The starting design is a minibinder of 79 residues, a small helical protein modelled against the Toprim domain-containing protein from an unclassified Candidatus Bathyarchaeota. Toprim domains are best known from enzymes such as topoisomerases and primases. Every structure and every binding outcome described here is computed; none has been measured.

Target sequence: MGVPIIVEGVNDLKALSKLNVRGDIILAKASGKTLLGLLREIEGRSKPEVILLLDFDRRGREWTRLLVENLERDRIKPNITYWRELRNLAGREVKDIEGLSTCVETLKRRVKRA
Starting design: EEEEEEEEEEEIEELLELGKKYITGRQNKILFVVALLNYKVNGKKEKLKKLKEKIKEAPKKDEKAQAKAILEEFEEEKQ

In silico complex, binder last:
Amino acid sequence: MGVPIIVEGVNDLKALSKLNVRGDIILAKASGKTLLGLLREIEGRSKPEVILLLDFDRRGREWTRLLVENLERDRIKPNITYWRELRNLAGREVKDIEGLSTCVETLKRRVKRA
Amino acid sequence: EEEEEEEEEEEIEELLELGKKYITGRQNKILFVVALLNYKVNGKKEKLKKLKEKIKEAPKKDEKAQAKAILEEFEEEKQ
Repeated sequence: MGVPIIVEGVNDLKALSKLNVRGDIILAKASGKTLLGLLREIEGRSKPEVILLLDFDRRGREWTRLLVENLERDRIKPNITYWRELRNLAGREVKDIEGLSTCVETLKRRVKRA
Repeated sequence: EEEEEEEEEEEIEELLELGKKYITGRQNKILFVVALLNYKVNGKKEKLKKLKEKIKEAPKKDEKAQAKAILEEFEEEKQ
């Protein structure tokens, strides 16, 4: 498996699969998981980098900030490049990765109509 | 090895900026960012080069042609 991807929940995992993004996906908000538990899972992968793709709302931004701080302390590169770009593109109507997959499906239907 | 990772990240950043200039439409831009994410995770440089060429070849103001080009790189290869 390549670079791990951290998403919020199972719906985000399903959305990434629909977008053909396959890899090691870690759920940040699985039942009862704490920040420390999540960090232990990330450290257990023994990878030098992780991609953060949490929700775009205020809570997701706060979780992203906390993860960045802790990962840098542990010398794991927190990659927020894609989160930042997708958030900027998401607008007000899209709050998470699941919403982005809906946008892509709409685009696929539009292309096939012609 | 560290230098190799910095070069990859720089190339991805360049492609993100290229996408802002070449790609028309928010949905197309989202699709392009997801394509770059998929490259980062799955690591197929030849697909990335093909995507870059397809985007540059598609007419800039033809949103549908751009979407088609990007979607072709998204679909799983048929055997």

Three of the binder's helices touch the target. Helix 2 is central: L37 sits among V21, I51, L53 and Y82 of the target, V33 rests on Y82, E85 and L86, and I30 and K29 cover L89. On the same helix, K40 forms a salt bridge with the target's E49. Helix 1 adds I12 against Y82 and K20 paired with E85, while its E9 lies near E49, a like charge. Helix 4 lays K64, A67 and L71 along the target's last helix, around L107, K108 and V111. This design is the first baseline.

Trial 1 combines E9T, K29V and L71Y. The result is less likely to bind, by the model, and the baseline stays. T9 replaces a like-charge approach to E49 with a hydrogen bond to K77, and V29 still rests on L89. Y71 keeps K108 but loses V111. One possible reason is that the polar hydroxyl of tyrosine suits this partly greasy spot less well than leucine, though the three substitutions cannot be separated.

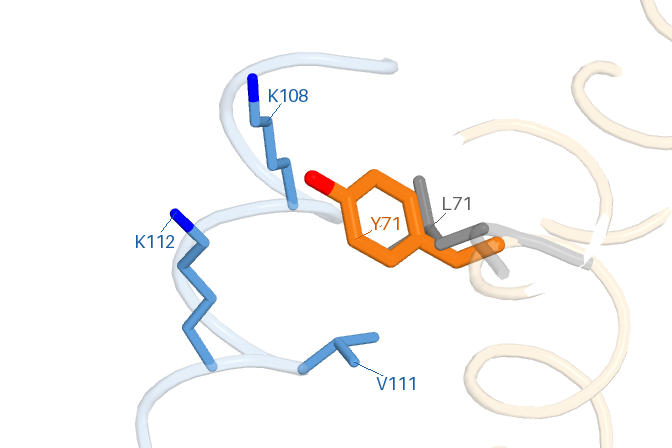
L71Y, with the old side chain in gray, the new one in orange and target residues K108, V111 and K112 in blue. Throughout, dashed lines are the polar contacts of just the one model drawn; the text counts only contacts that most of the models share.

Trial 2 brings together N28W, L36V and K40E. By the model this variant is less likely to bind, so the baseline is kept. W28 gains contact with L107 and V111, and V36 now reaches Y82. At position 40, however, the salt bridge with E49 gives way to two negative charges side by side, even though E40 hydrogen-bonds to N79 and Y82. That repulsion probably contributes to the loss.

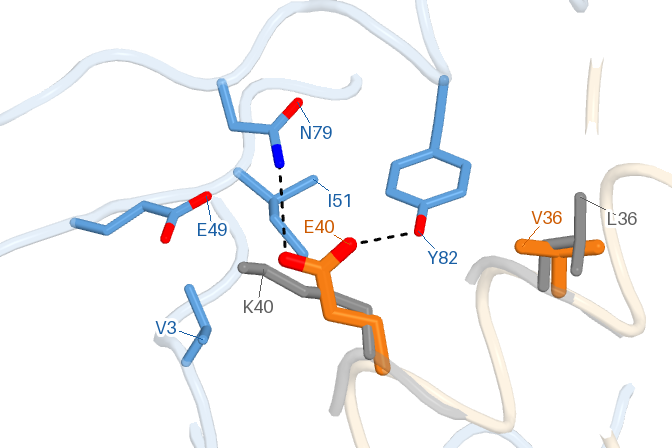
K40E and L36V beside target residues V3, E49, I51, N79 and Y82.

Trial 3 makes E5R, K20E and I30T. The model sees about the same likelihood of binding, and the baseline does not change. R5 picks up P48, E20 gives up the salt bridge with E85, and T30 only brushes the leucines that I30 covered, L89 and L100. The contacts alone would suggest a loss, so they do not explain this result.

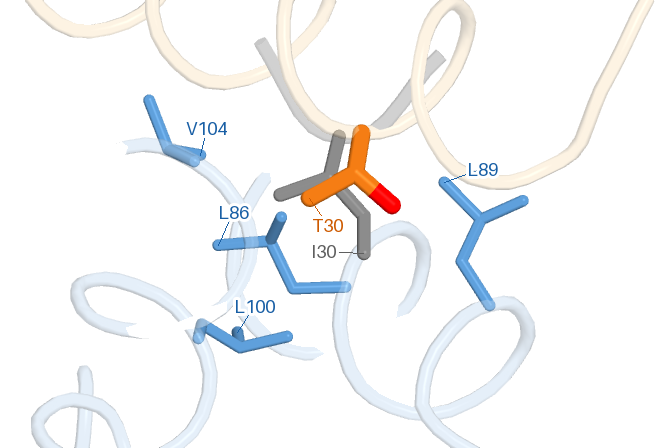
I30T near target residues L86, L89, L100 and V104.

Trial 4 pairs Q27F with K29Y. The pair is less likely to bind, by the model, and is not carried forward. F27 settles on C103, which Q27 had only grazed; Y29 stays on L89 and adds a hydrogen bond to E85. The gains on paper do not help. Lysine's positive charge, lost at position 29, may matter more near the acidic E85 and E93.

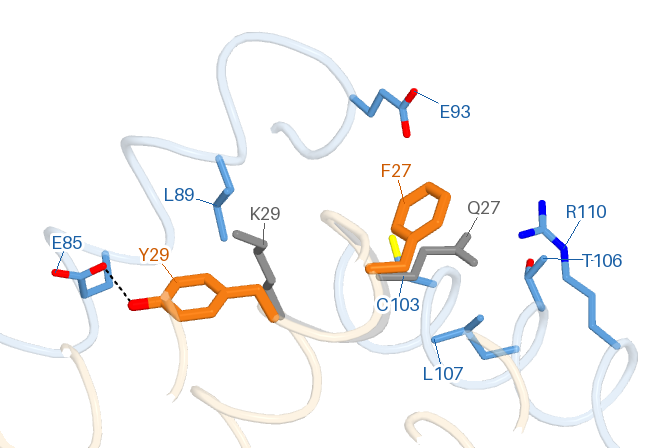
Q27F and K29Y among target residues E85, L89, E93, C103, T106, L107 and R110.

Trial 5 tests Q27M, L37F and F74M together. Predicted binding is about as likely as before, and the baseline stands. F37 keeps all four of L37's partners and adds I5 and L16, while M27 rests on C103. M74 loses both F74's packing on L19 and its backbone hydrogen bond to N20. Gains and losses may offset each other, but the set does not show which count.

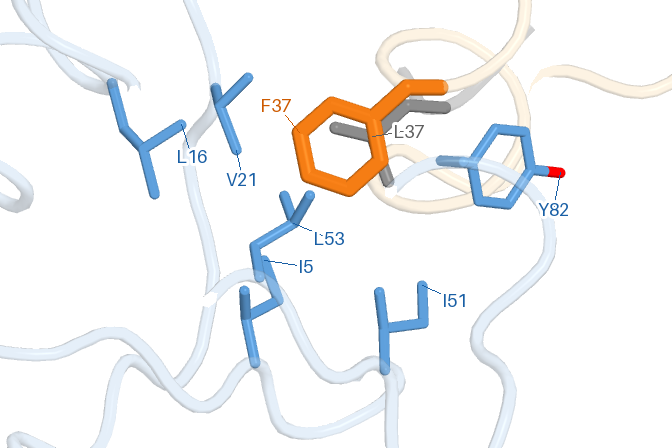
L37F in the pocket formed by target residues I5, L16, V21, I51, L53 and Y82.

Trial 6 joins E13H and V33R. This version is less likely to bind, by the model, and the baseline remains. R33 forms a salt bridge with E85 and touches L86 and L89, but V33's contact with Y82 is gone. H13 has no lasting contact, where E13 had a slight one with T81. A large charged side chain probably fits poorly in a place that a small greasy one had filled.

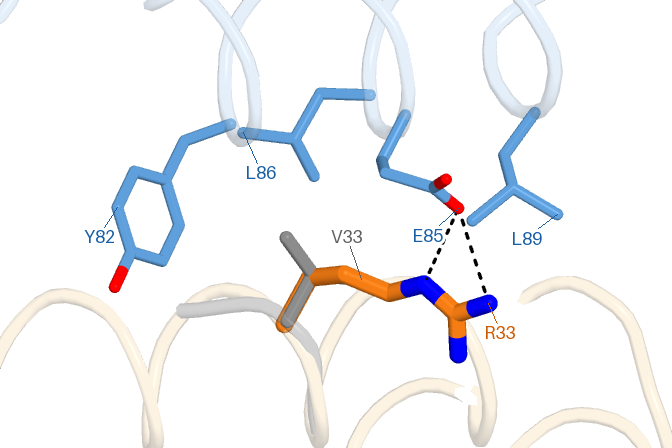
V33R facing target residues Y82, E85, L86 and L89.

Trial 7 applies Q27K, K29R and E73A. The model rates binding about equally likely, so the baseline is unchanged. K27 rests on C103, R29 keeps both the contact with L89 and the positive charge, and position 73 faces no target residue before or after. With charge conserved at position 29, little change there is unsurprising.

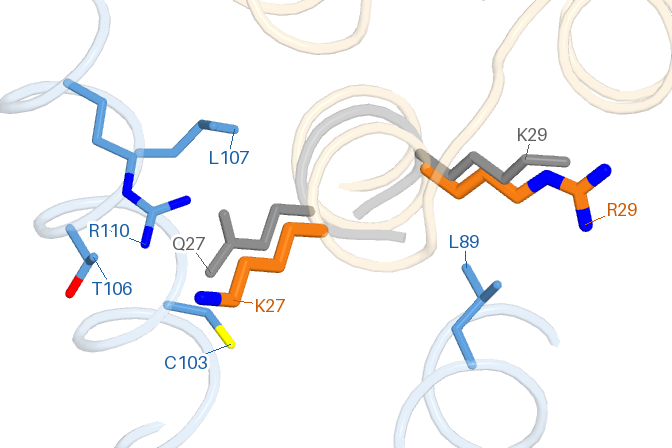
Q27K and K29R with target residues L89, C103, T106, L107 and R110.

Trial 8 introduces I12L, K29A and L37Y. The combination is much less likely to bind, by the model, and the baseline stays in place. L12 loses its firm hold on Y82, and A29 keeps L89 but drops the charge. Y37 retains every partner of L37 and even adds I5, so contacts alone do not account for the fall. A hydroxyl placed among V21, I51 and L53 may be costly, but the other two substitutions could share the blame.

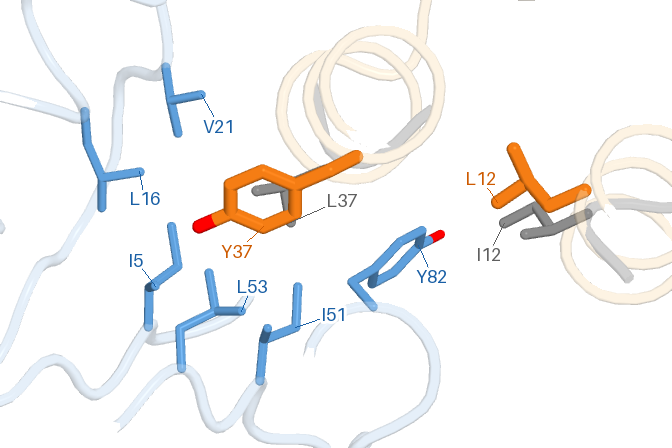
L37Y and I12L with target residues I5, L16, V21, I51, L53 and Y82.

Trial 9 sets K40M beside V41S. The outcome is a design less likely to bind, by the model, and neither substitution is kept. M40 packs on M1, I51 and Y82, and its backbone bonds with that of V3, but the salt bridge with E49 disappears. S41 still touches I5. The lost charge pair is a plausible reason, since greasy contact does not replace it.

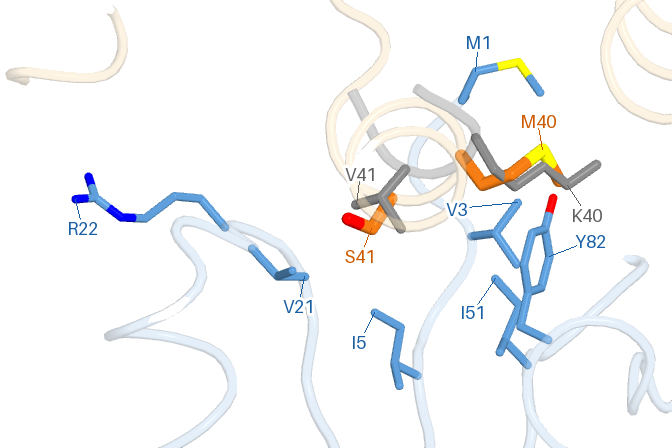
K40M and V41S near target residues M1, V3, I5, V21, R22, I51 and Y82.

Trial 10 carries E1S and K64L. This design is more likely to bind, by the model, and becomes the new baseline with both substitutions. Residue 1 touches nothing on the target in either form. L64 lies on V111 and A114, just as K64 did, but as a greasy side chain against greasy partners, which probably suits them better. E1S was made at the same time, so the credit is not proven.

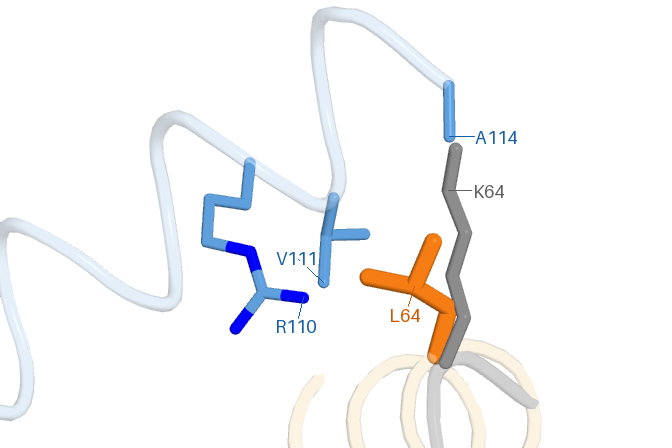
K64L against target residues R110, V111 and A114.

Trial 11 makes E9D and R26Y on the new baseline. Binding is about as likely, by the model, and the baseline holds. D9 stays close to E49 but gains a salt bridge with K77. R26 had rested on L89 and hydrogen-bonded to its backbone; Y26 moves to C103 instead. One contact may simply stand in for the other.

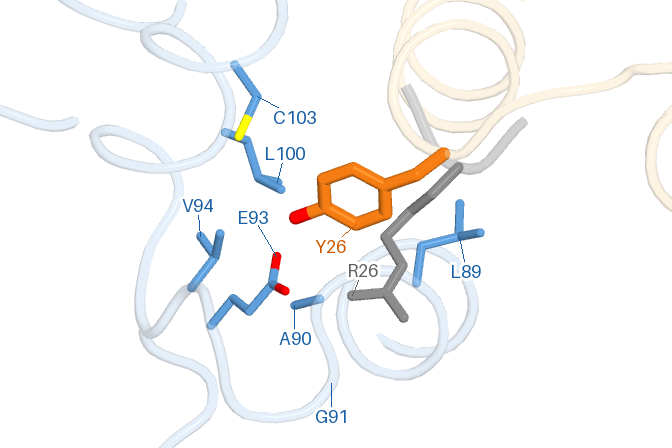
R26Y amid target residues L89, A90, G91, E93, V94, L100 and C103.

Trial 12 includes I12E, L64A and K68M. The triple change is less likely to bind, by the model, and the baseline is retained. E12 still touches Y82 and hydrogen-bonds to it, and M68 keeps V111. A64, however, is too short to hold V111 and A114, a likely part of the cost. Swapping a greasy residue for a charged one at position 12 may add to it.

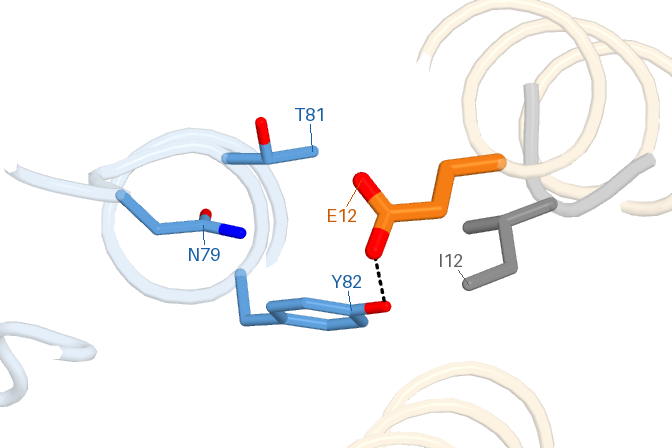
I12E beside target residues N79, T81 and Y82.

Trial 13 puts I12V, Q27M and A67R together. Again the model finds binding less likely, and the baseline is not replaced. V12 and M27 keep the partners of the residues they replace. R67 adds V111 to L107, while L64 loses V111. Bulk and positive charge at position 67, next to a target helix that carries K108 and R110, may be unwelcome.

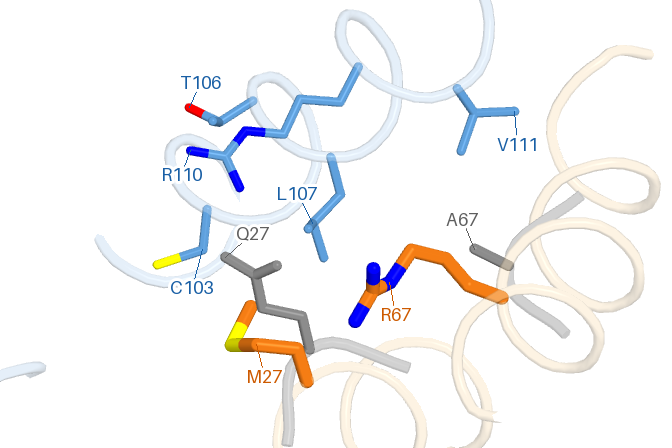
Q27M and A67R along target residues C103, T106, L107, R110 and V111.

Trial 14 consists of E9R and L31I. Predicted binding is about equally likely, and the baseline continues. R9 trades the like charge near E49 for another near K77. I31 holds L107 and adds V104. Leucine and isoleucine are similar in size and greasiness, which fits the small effect.

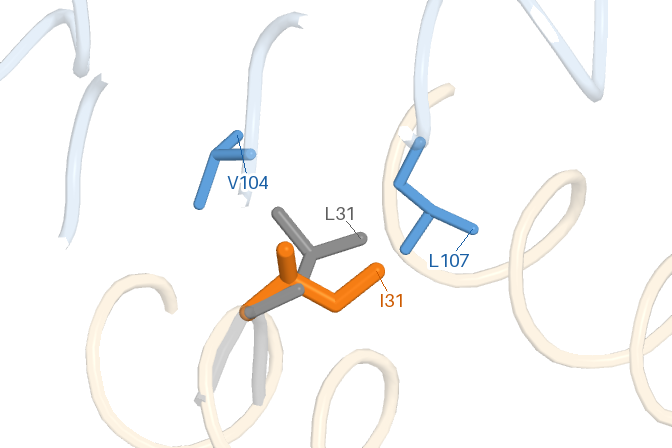
L31I next to target residues V104 and L107.

Trial 15 has R26Q and E75S. The model calls it about as likely to bind, and the baseline stays. Q26 keeps both the packing on L89 and the hydrogen bond to that residue's backbone. S75 gives up E75's salt bridge with K108, apparently at little cost, perhaps because the pair is exposed to water.

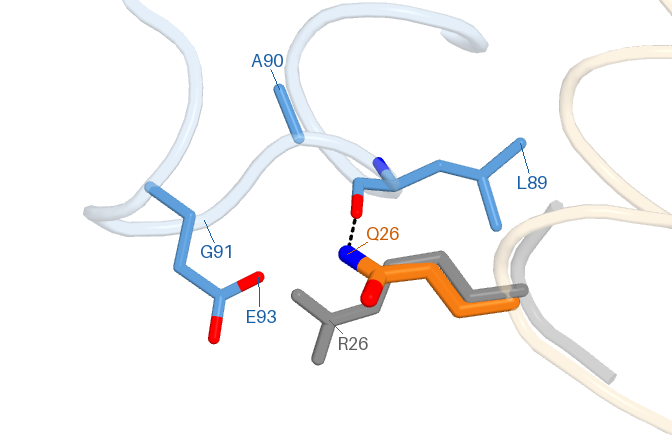
R26Q with target residues L89, A90, G91 and E93.

Trial 16 contains N28K, N38L and L71I. Binding remains about as likely, by the model, so the baseline is unaltered. K28 reaches L107, and I71 keeps K108 and V111 while adding L107. L38 rests on N20 and V21 in place of N38's hydrogen bond to the backbone of N20. Greasy contact may offset the lost bond.

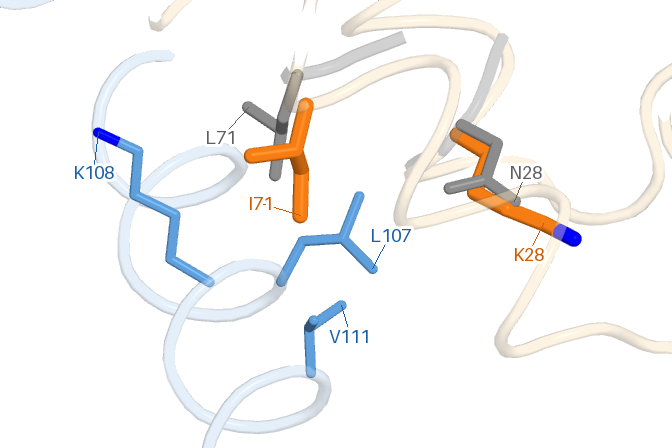
L71I and N28K over target residues L107, K108 and V111.

Trial 17 unites E9Q, E11A and K29R. The design is more likely to bind, by the model, and all three substitutions enter the new baseline. Q9 removes the negative charge near E49 and hydrogen-bonds to T81. Position 11 has no lasting contact either way, and R29 holds L89 as K29 did. Relief of repulsion at position 9 is a reasonable guess, but the trial does not isolate it.

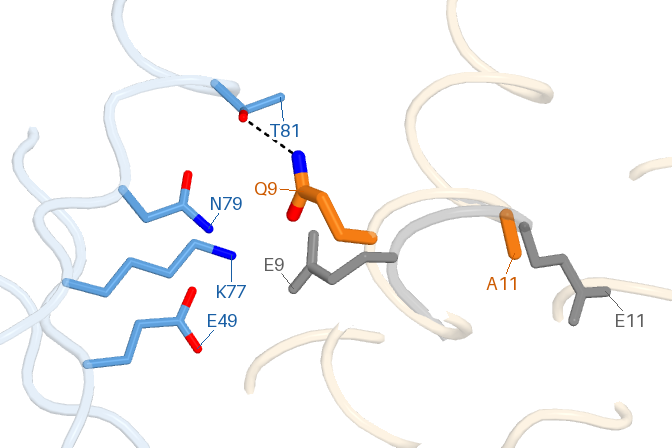
E9Q and E11A near target residues E49, K77, N79 and T81.

Trial 18 groups L37R, A67T and E75L. The result is much less likely to bind, by the model, and the baseline stands. R37 keeps L53 and Y82 but loses V21 and I51. T67 gains V111, while L75 exchanges the salt bridge with K108 for passing touches. A charged side chain in the greasy pocket of position 37 is the likeliest culprit, though not the only candidate.

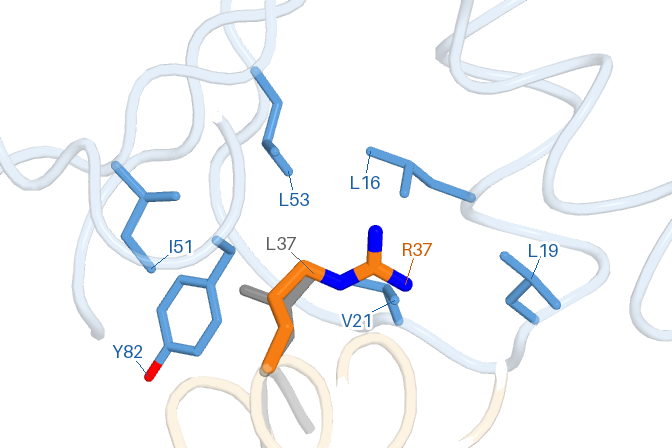
L37R among target residues L16, L19, V21, I51, L53 and Y82.

The best design is therefore the baseline set by trial 17, with E1S, E9Q, E11A, K29R and K64L. By the model it is much more likely to bind than the starting design.

Final design: SEEEEEEEQEAIEELLELGKKYITGRQNRILFVVALLNYKVNGKKEKLKKLKEKIKEAPKKDELAQAKAILEEFEEEKQ

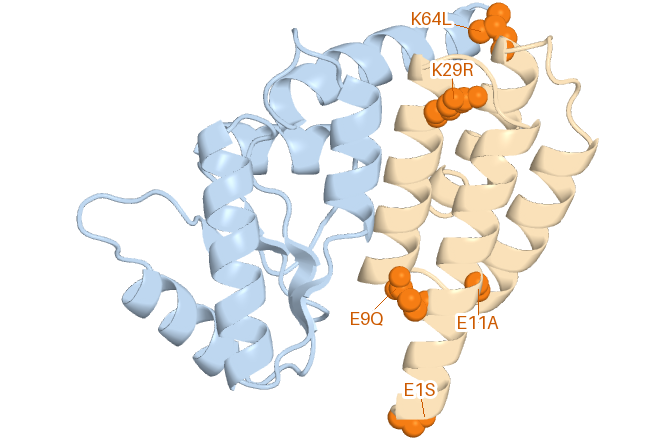
The whole final complex, with the target in pale blue, the binder in pale orange and the side chains that differ from the start as orange spheres.

What this target wants, as far as the predictions go, is a greasy helix 2 with well-placed positive charge at its edges. Position 37 carries the core, facing V21, I51, L53 and Y82: leucine serves, phenylalanine is tolerated in its one trial, and the sets with tyrosine or arginine fare very badly. Position 33 favors a small greasy residue over arginine. Position 40 favors lysine, opposite E49; both glutamate and methionine appear in weaker sets. Position 29 favors lysine or arginine over L89, since the sets with valine, tyrosine or alanine all lose ground.

On helix 1, isoleucine at position 12 is the safe choice against Y82, as no set that replaces it holds level. Position 9 accepts several side chains, with glutamine in the best design. On helix 4, leucine at position 64 suits V111, alanine at 67 is best left small, and 71 takes leucine or isoleucine. Positions 26 and 31 tolerate the changes tried. The main things to avoid are charge in the greasy pocket and negative charge at position 40. Most of these substitutions were made in company, so each lesson is a lean in the predictions, not a proven rule.